Q: The target is a competence protein from Bacillaceae.

Its sequence: MGVVVNSPIYVITPQTKAILQKNSAYYRSRVLEIGRERSSIYRPEHILNHNCTINGATLSGRRAAVKHILKACSKLPIPVIPCKDVYMLPTASIKSRDCVWLSYYHVHYYEQRDNKTYVAFRDGSGLYVNASENAVDMQFKKASQVIAQMKRPTFQNVIG

The starting minibinder: MPPKDPDLHYLLLQIGRALRRARRAAEELGDRGAQRQQRAYAREFERVQYGSGDEIRRVSREVDRFLRRLERLLRQ

A model of the two together, with the target as the first chain:
């Protein structure tokens, strides 16, 4: 009887800072968390779709909702776990080997360094992305707009 | 803890960008007073990370006005 490889798909959490592509024989994604780094045999888009799905709607469904909110057609921010403030935004086309998915609230600043952008996280770590500072900023602007539109009134005056 | 405010978070990111542009402008002008003022705003920006929304908005307005003034001087 053969052994079935059953690697669980990475579960995005509020501690997830970024998801990057990885060029290795086995791993397709590198995941940065507060305090540690993980690897996955699944591509970033697969991880996102899984996490979107287990949280109520597929990646495709969330992209459609974001397109409705924004006038943009591509490089759309994705509300993965809105109730926990987990919003992931891409730094490039999702098909690009250089695409990095960033968690919105984890980023402290970003600035141009030569031909790349350094992205600093609030925990003091950071990474370089192969995109201009203006391109990165546009993605954060889009993410801000999506989150603002998706905000729901608080239940401050409703006894739960 | 109140819910995170996406507009304030983005505003903080924008202040950081404006401060970098102001640093370059002050350096291009060779204006040491402007360079000192930029460093003062950079210190205030770091402190305001933990400040109220009103403090963040105030710093944003002040940094924007400062940057616009430097950019005007560069055009002269």
């Amino acid at each position: 009887m053969g052994v079935v490889v059953n690697s669980p798909i990475y579960v995005i959490t509020p501690q997830t800072k970024a998801i990057l592509q990885k060029n290795s024989a086995y791993y397709r994604s590198r995941v940065l968390e507060i305090g540690r780094e993980r690897s996955s045999i699944y591509r970033p888009e697969h991880i996102l779709n899984h996490n979107c799905t287990i949280n109520g709607a597929t990646l495709s469904g969330r992209r459609a909702a974001v397109k409705h909110i924004l006038k943009a057609c591509s490089k759309l921010p994705i509300p993965v776990i809105p109730c926990k403030d987990v919003y992931m935004l891409p730094t490039a086309s999702i098909k690009s080997r250089d695409c990095v998915w960033l968690s919105y609230y984890h980023v402290h600043y970003y600035e141009q360094r030569d031909n790349k952008t350094y992205v600093a996280f609030r925990d003091g770590s950071g990474l370089y992305v192969n995109a201009s500072e203006n391109a990165v900023d546009m993605q954060f602007k889009k993410a801000s707009q999506v989150i603002a539109q998706m905000k729901r009134p608080t239940f401050q005056n409703v006894i739960g | 803890m109140p819910p995170k405010d996406p507009d304030l978070h983005y505003l903080l990111l924008q202040i950081g960008r404006a401060l970098r542009r102001a640093r370059r402008a002050a350096e291009e002008l060779g204006d040491r007073g402007a360079q000192r003022q930029q460093r003062a705003y950079a210190r205030e920006f770091e402190r305001v990370q933990y400040g109220s929304g009103d403090e963040i908005r105030r710093v944003s307005r002040e940094v924007d006005r400062f940057l616009r003034r430097l950019e005007r001087l560069l055009r002269q």

A: All the structures and binding changes here are computed, not measured.

Q: Is binding gained or reduced with the binder replacement Y10R?

A: Greatly reduced, in the prediction. Y10, in the first helix, hydrogen-bonds to target D137 and lies against F140, K141 and S144. The mutant has no reliable placement, suggesting that a flexible, charged chain cannot stand in for the ring.

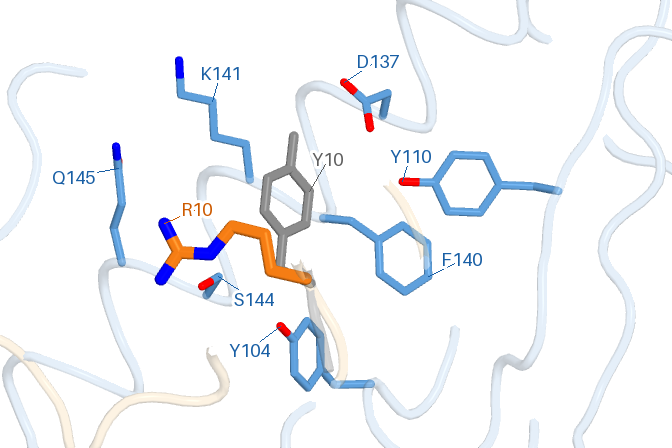
Y10R overlaid on the earlier pose near target D137, F140 and K141, with the old side chain gray, the new one orange and target residues blue. Throughout, dashed lines are the polar contacts of just the one model drawn; the text goes by what most predictions agree on, which may be fewer bonds.

Q: Can Y10R+R17K be regarded as beneficial?

A: No, it is predicted to be highly detrimental. Besides removing the tyrosine, it alters binder R17, which forms salt bridges with target E133 and D137. No convincing complex emerges, but Y10R alone does that, so the lysine's share is unclear.

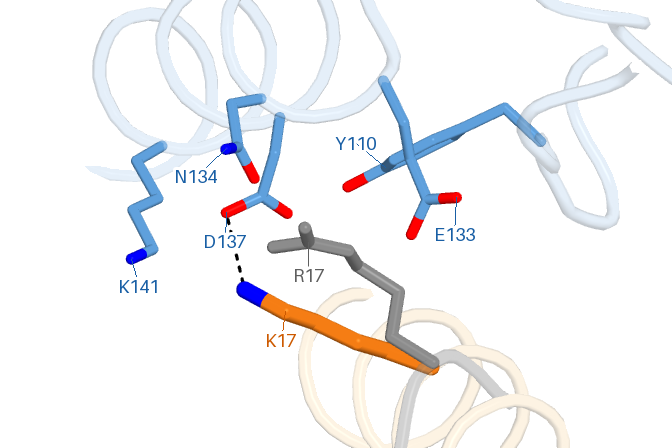
R17K beside target E133, N134 and D137.

Q: Which label fits Y10D: beneficial, detrimental or neutral?

A: Strongly detrimental, as modelled, and again the placement is uncertain. Aspartate probably cannot cover target F140 as tyrosine does, and it would bring a negative charge near D137.

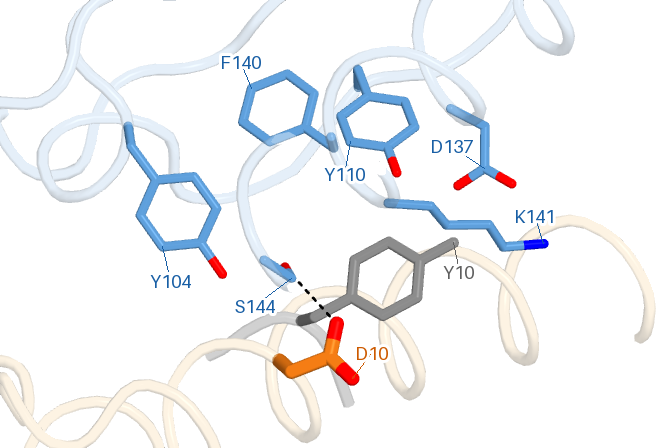
Y10D among target D137, F140, K141 and S144.

Q: Does D5W+H9W gain or lose binding?

A: It loses predicted binding. Binder H9 hydrogen-bonds to the backbone of target Y104 and V107. W9 rests on Y104, Y105 and R122 without those bonds, while binder loop residue W5 finds no lasting partner. Either replacement could be responsible.

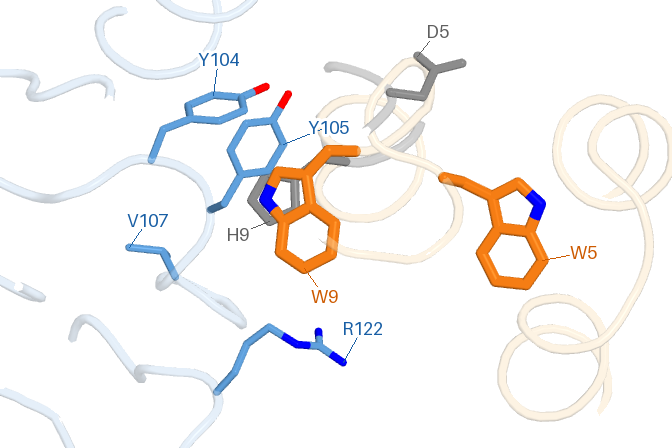
H9W and D5W with target Y104, Y105, V107 and R122.

Q: Is R17K beneficial on its own?

A: No, it is computed to be detrimental. Arginine leans on target Y110, pairs with E133 and D137, and hydrogen-bonds to N134. Lysine only grazes E133 and N134, so arginine's reach and branched tip seem to matter beyond its charge.

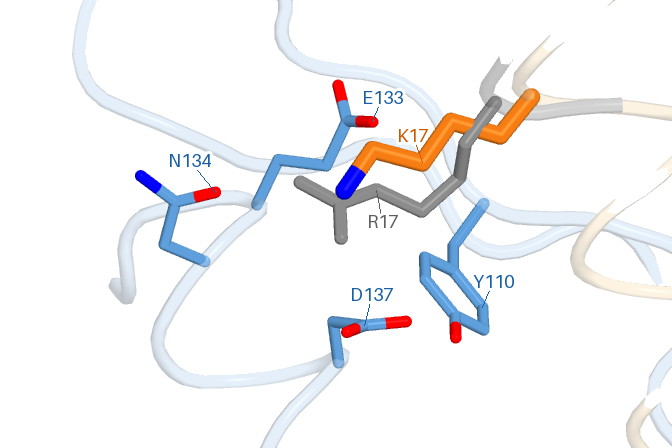
R17K with target Y110, E133, N134 and D137.

Q: How would you label R17G?

A: Severely detrimental, by prediction. Glycine gives up all the arginine's contacts and may also loosen the helix. A salt bridge appears between binder K4 and target D85, but apparently cannot compensate.

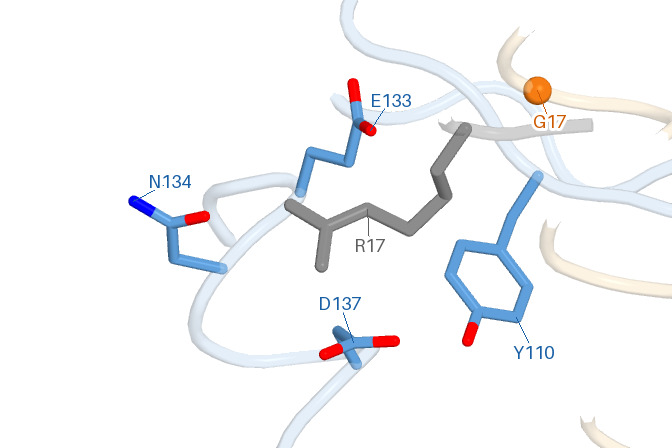
R17G opposite target Y110, E133 and D137.

Q: Is binding gained or reduced with K4E+L11I?

A: Gained, in the model, and this becomes the working design. Binder loop residue 4 leaves target D85 and Y105 to brush Q145 and Q149, while binder D7 gains hydrogen bonds to target Y104 and Y105. Residue 11 has no stable contact before or after. The rearrangement may explain the gain, but neither replacement is tested alone.

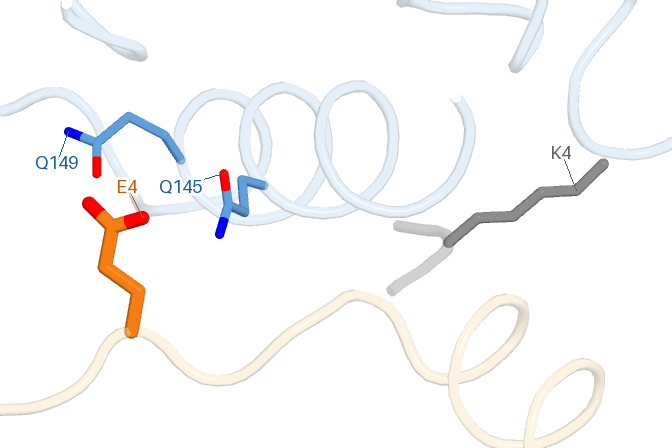
K4E near target Q145 and Q149, with the old binder overlaid on the new pose.

Q: Does Y10R+R20Q benefit engagement of the target?

A: No, predicted binding collapses, leaving no dependable pose. The mutant removes both Y10 and binder R20, which pairs with target E111 and bonds to the Y110 backbone. Judging by its earlier effect, Y10R could account for this.

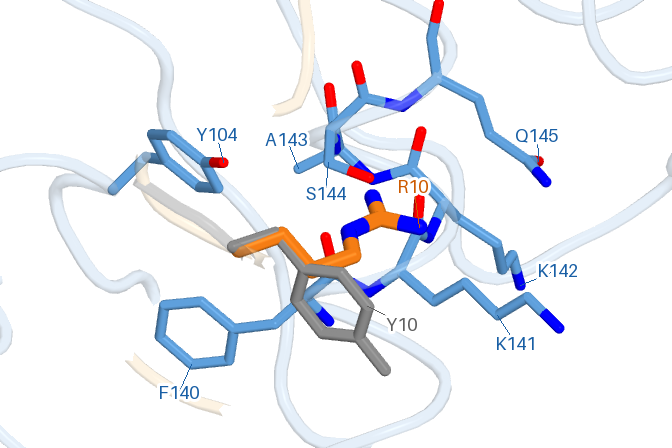
Y10R superimposed on the earlier pose near target F140, K141 and S144.

Q: Is L13R+R20H beneficial, detrimental or neutral?

A: Very detrimental, as computed, with no trustworthy placement. Binder L13 nestles against target V107, Y110 and F140, a hydrophobic patch likely to resist a buried charge. Losing R20's salt bridge may add to the cost.

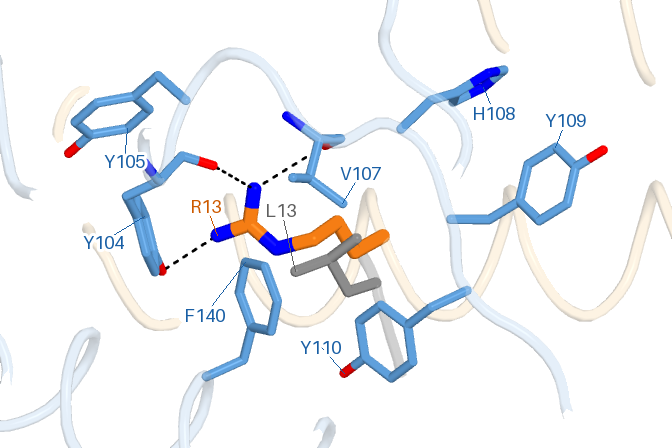
L13R among target V107, Y110 and F140.

Q: Does binding rise or fall with D7L+R24Y?

A: It is predicted to fall sharply. Leucine cannot make D7's hydrogen bonds to target Y104 and Y105, and meets A148 instead. Tyrosine surrenders R24's salt bridge to target E111 and finds no steady substitute. Both losses plausibly contribute.

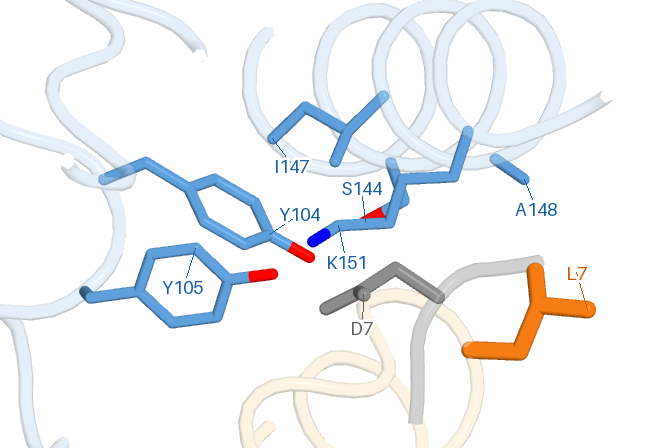
D7L with target Y104, Y105 and A148.

Q: Can D7N+Y10L be called beneficial?

A: No, expected binding weakens. Binder L10 still meets target F140, K141 and S144, but lacks the hydroxyl that bonds to D137. Binder N7 also lets go of target Y104 and Y105, so the blame cannot be divided.

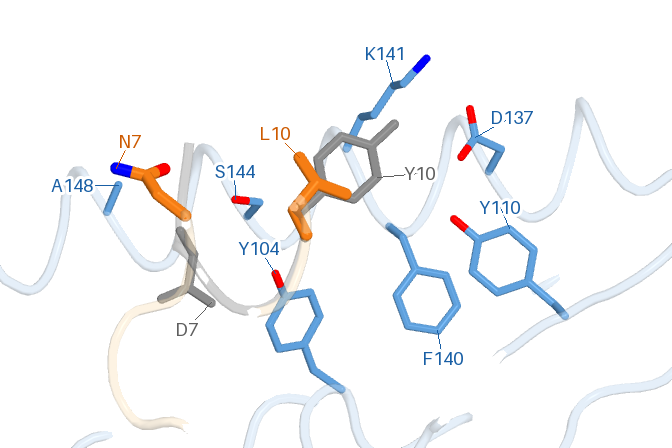
Y10L and D7N near target Y104, D137, F140 and S144.

Q: Which label suits D5F+Y10H?

A: Strongly detrimental, in the prediction. Histidine keeps a ring against target F140, K141 and S144 but loses D137, probably because it is shorter than tyrosine. Binder residue 5 only skims target A148 either way, though its effect is not isolated.

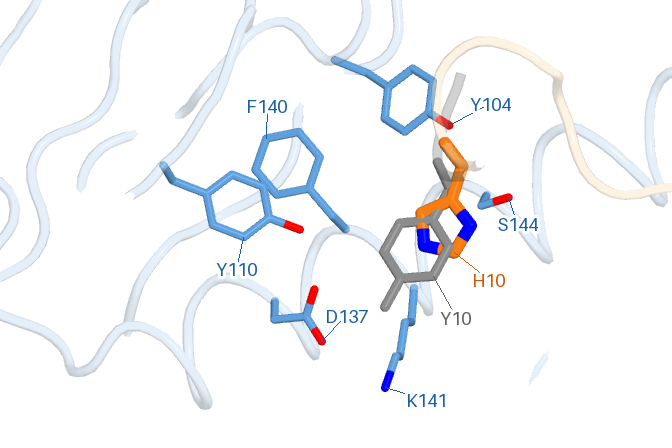
Y10H beside target D137, F140, K141 and S144.

Q: Is binding gained or reduced with D5G+L13Y?

A: Much reduced, as modelled. Binder Y13 keeps leucine's partners and adds hydrogen bonds to the backbone of target Y104 and V107, while binder H9 loses its bond to Y104. The contacts do not explain so large a drop; crowding or a floppier glycine loop might.

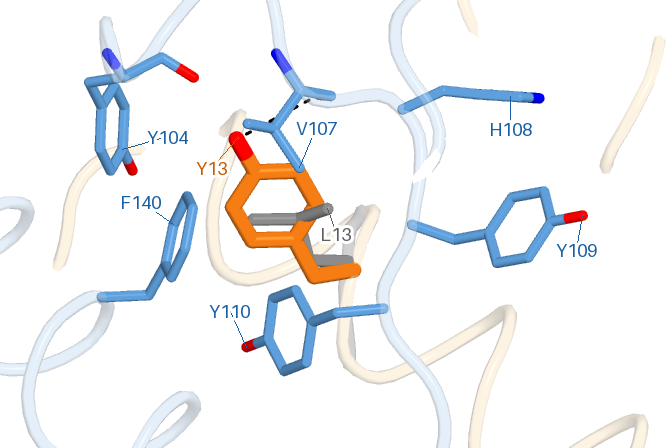
L13Y with target Y104, V107, Y110 and F140.

Q: Is R21Q+R24K beneficial?

A: No, it is predicted to be inconsequential, and it is not kept. Binder residue 21 hardly reaches the target in either form. K24 preserves the salt bridge to target E111, suggesting that a positive charge suffices there.

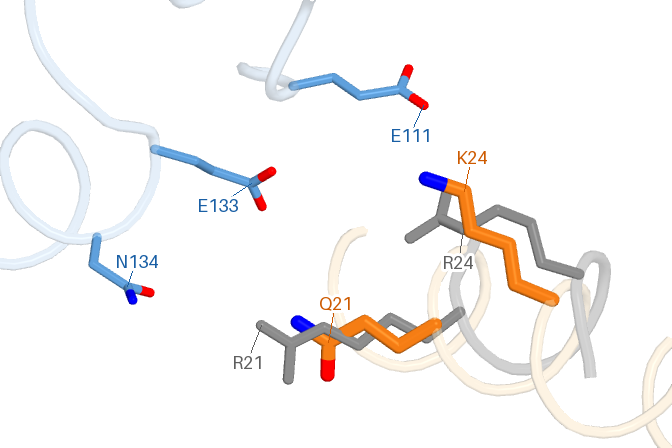
R24K and R21Q near target E111, E133 and N134.

Q: What label does R17N+R24H earn?

A: Highly detrimental, by computation. Binder N17 scarcely reaches target E133, and binder H24 loses hold of target E111. These shorter, largely uncharged side chains abandon the salt bridges at both positions, which likely explains the drop.

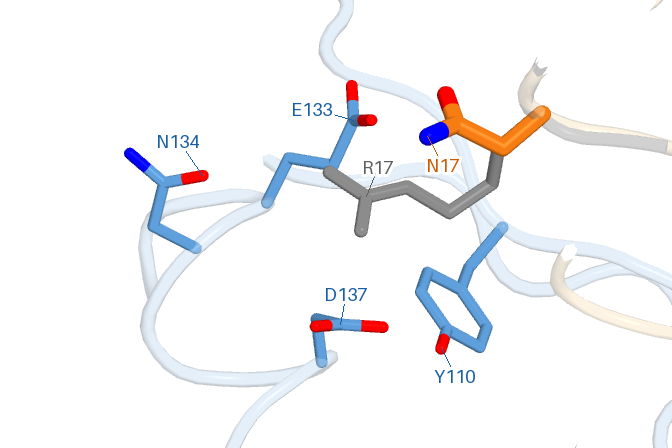
R17N facing target E133, N134 and D137.

Q: Does F45W gain or lose binding?

A: It gains predicted binding and joins the working design. F45, in the binder's second helix, has no persistent target contact. The larger tryptophan reaches target H108 and Y109, and binder E46 adds a hydrogen bond to H108. The extra reach appears to widen the interface.

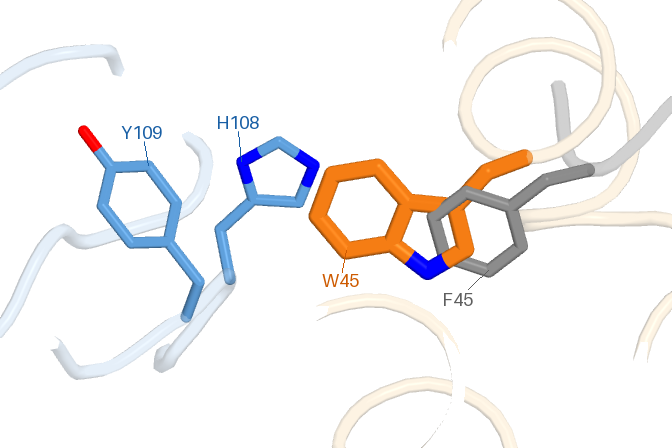
F45W beside target H108 and Y109.

Q: Can H9M+Q14H be regarded as beneficial?

A: No, it is modelled as detrimental. Methionine touches target Y104 and R122 but loses Y105 and histidine's hydrogen bonds. Binder H14 drops glutamine's bond to target D137, and binder D7 loses its bonds to target Y104 and Y105.

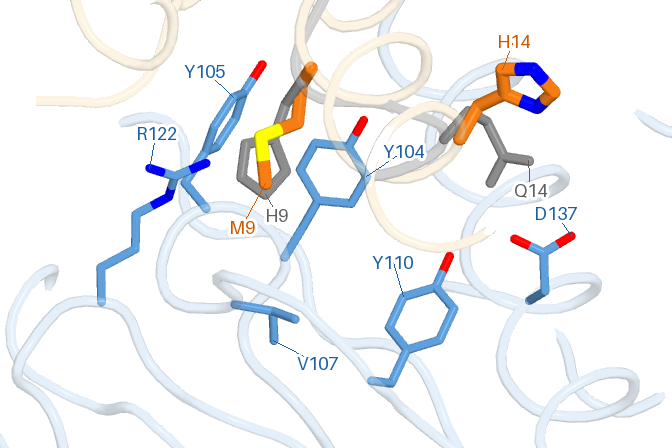
H9M and Q14H with target Y104, Y105, R122 and D137.

Q: Is H9F+R20I beneficial, detrimental or neutral?

A: Beneficial, in the prediction, and both enter the working design. Binder F9 sits against target Y104, Y105 and R122 without hydrogen bonds, and binder I20 keeps contact with target E111 without salt bridges. Binder D7 loses its bonds and P2 meets target R122, but the previous mutant shares those shifts. Phenylalanine may suit the aromatic surroundings, although neither replacement can be credited separately.

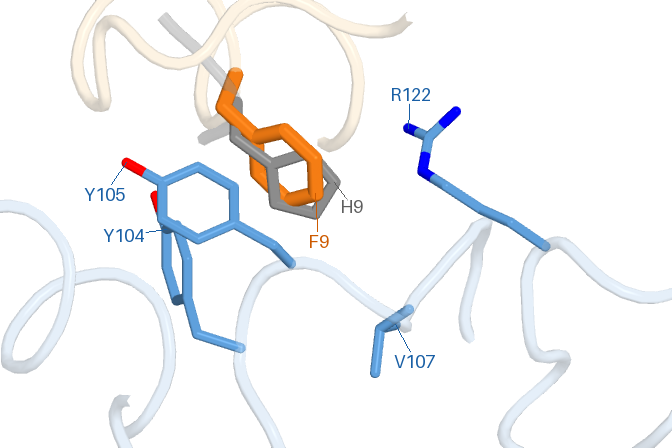
H9F among target Y104, Y105, V107 and R122.

Q: Is binding gained or reduced with R17K+R24V?

A: Greatly reduced, as computed. Binder K17 keeps a salt bridge to target D137, but loses the one to E133 along with its contacts to Y110 and N134. Valine forfeits R24's links to target E111 and the Q112 backbone, probably compounding the damage.

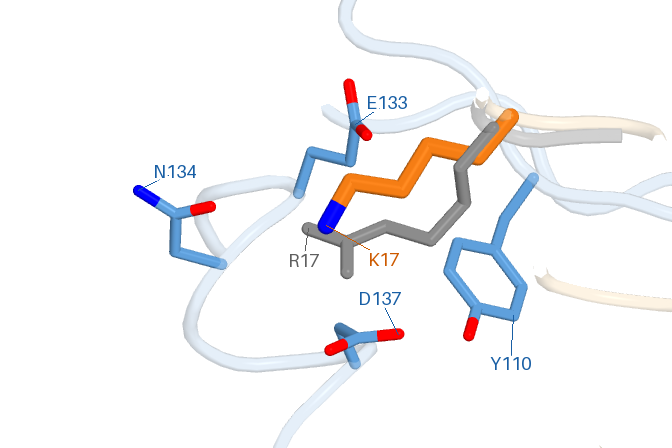
R17K near target Y110, E133, N134 and D137.

Q: Which design comes out best overall?

A: The one carrying K4E+H9F+L11I+R20I+F45W, predicted to bind far better than the start, with a confidently modelled interface.

Its sequence: MPPEDPDLFYILLQIGRALIRARRAAEELGDRGAQRQQRAYAREWERVQYGSGDEIRRVSREVDRFLRRLERLLRQ

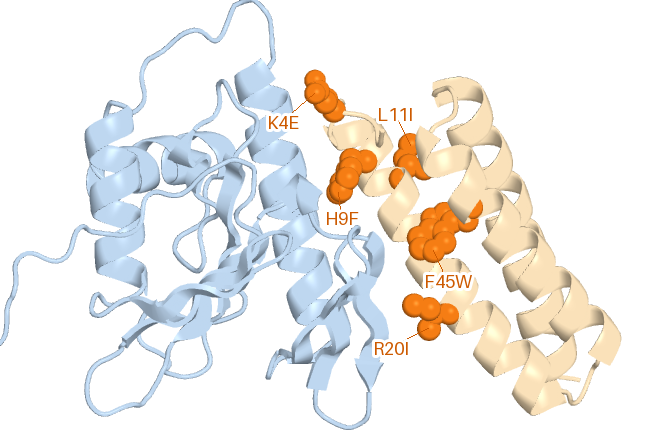
The whole final complex, with the target pale blue, the binder pale orange and side chains that differ from the start as orange spheres.

Q: What does this target want from a binder?

A: The predictions favor three anchors on the first helix: tyrosine at 10 to cover target F140 and bond to D137, compact leucine at 13 against target Y110 and F140, and arginine at 17 to span target E133 and D137. They also favor a positive side chain at 24 for target E111, and tryptophan at 45 for target H108 and Y109. Phenylalanine at 9, glutamine at 14 and isoleucine at 20 are supported only by paired replacements, as is K4E+L11I.

They disfavor charge at binder position 10 and shorter side chains at 17, even lysine. Paired replacements also argue against smaller residues at 10, charge or extra bulk at 13, and losing the charge at 24. More hydrogen bonds alone do not guarantee better predicted binding.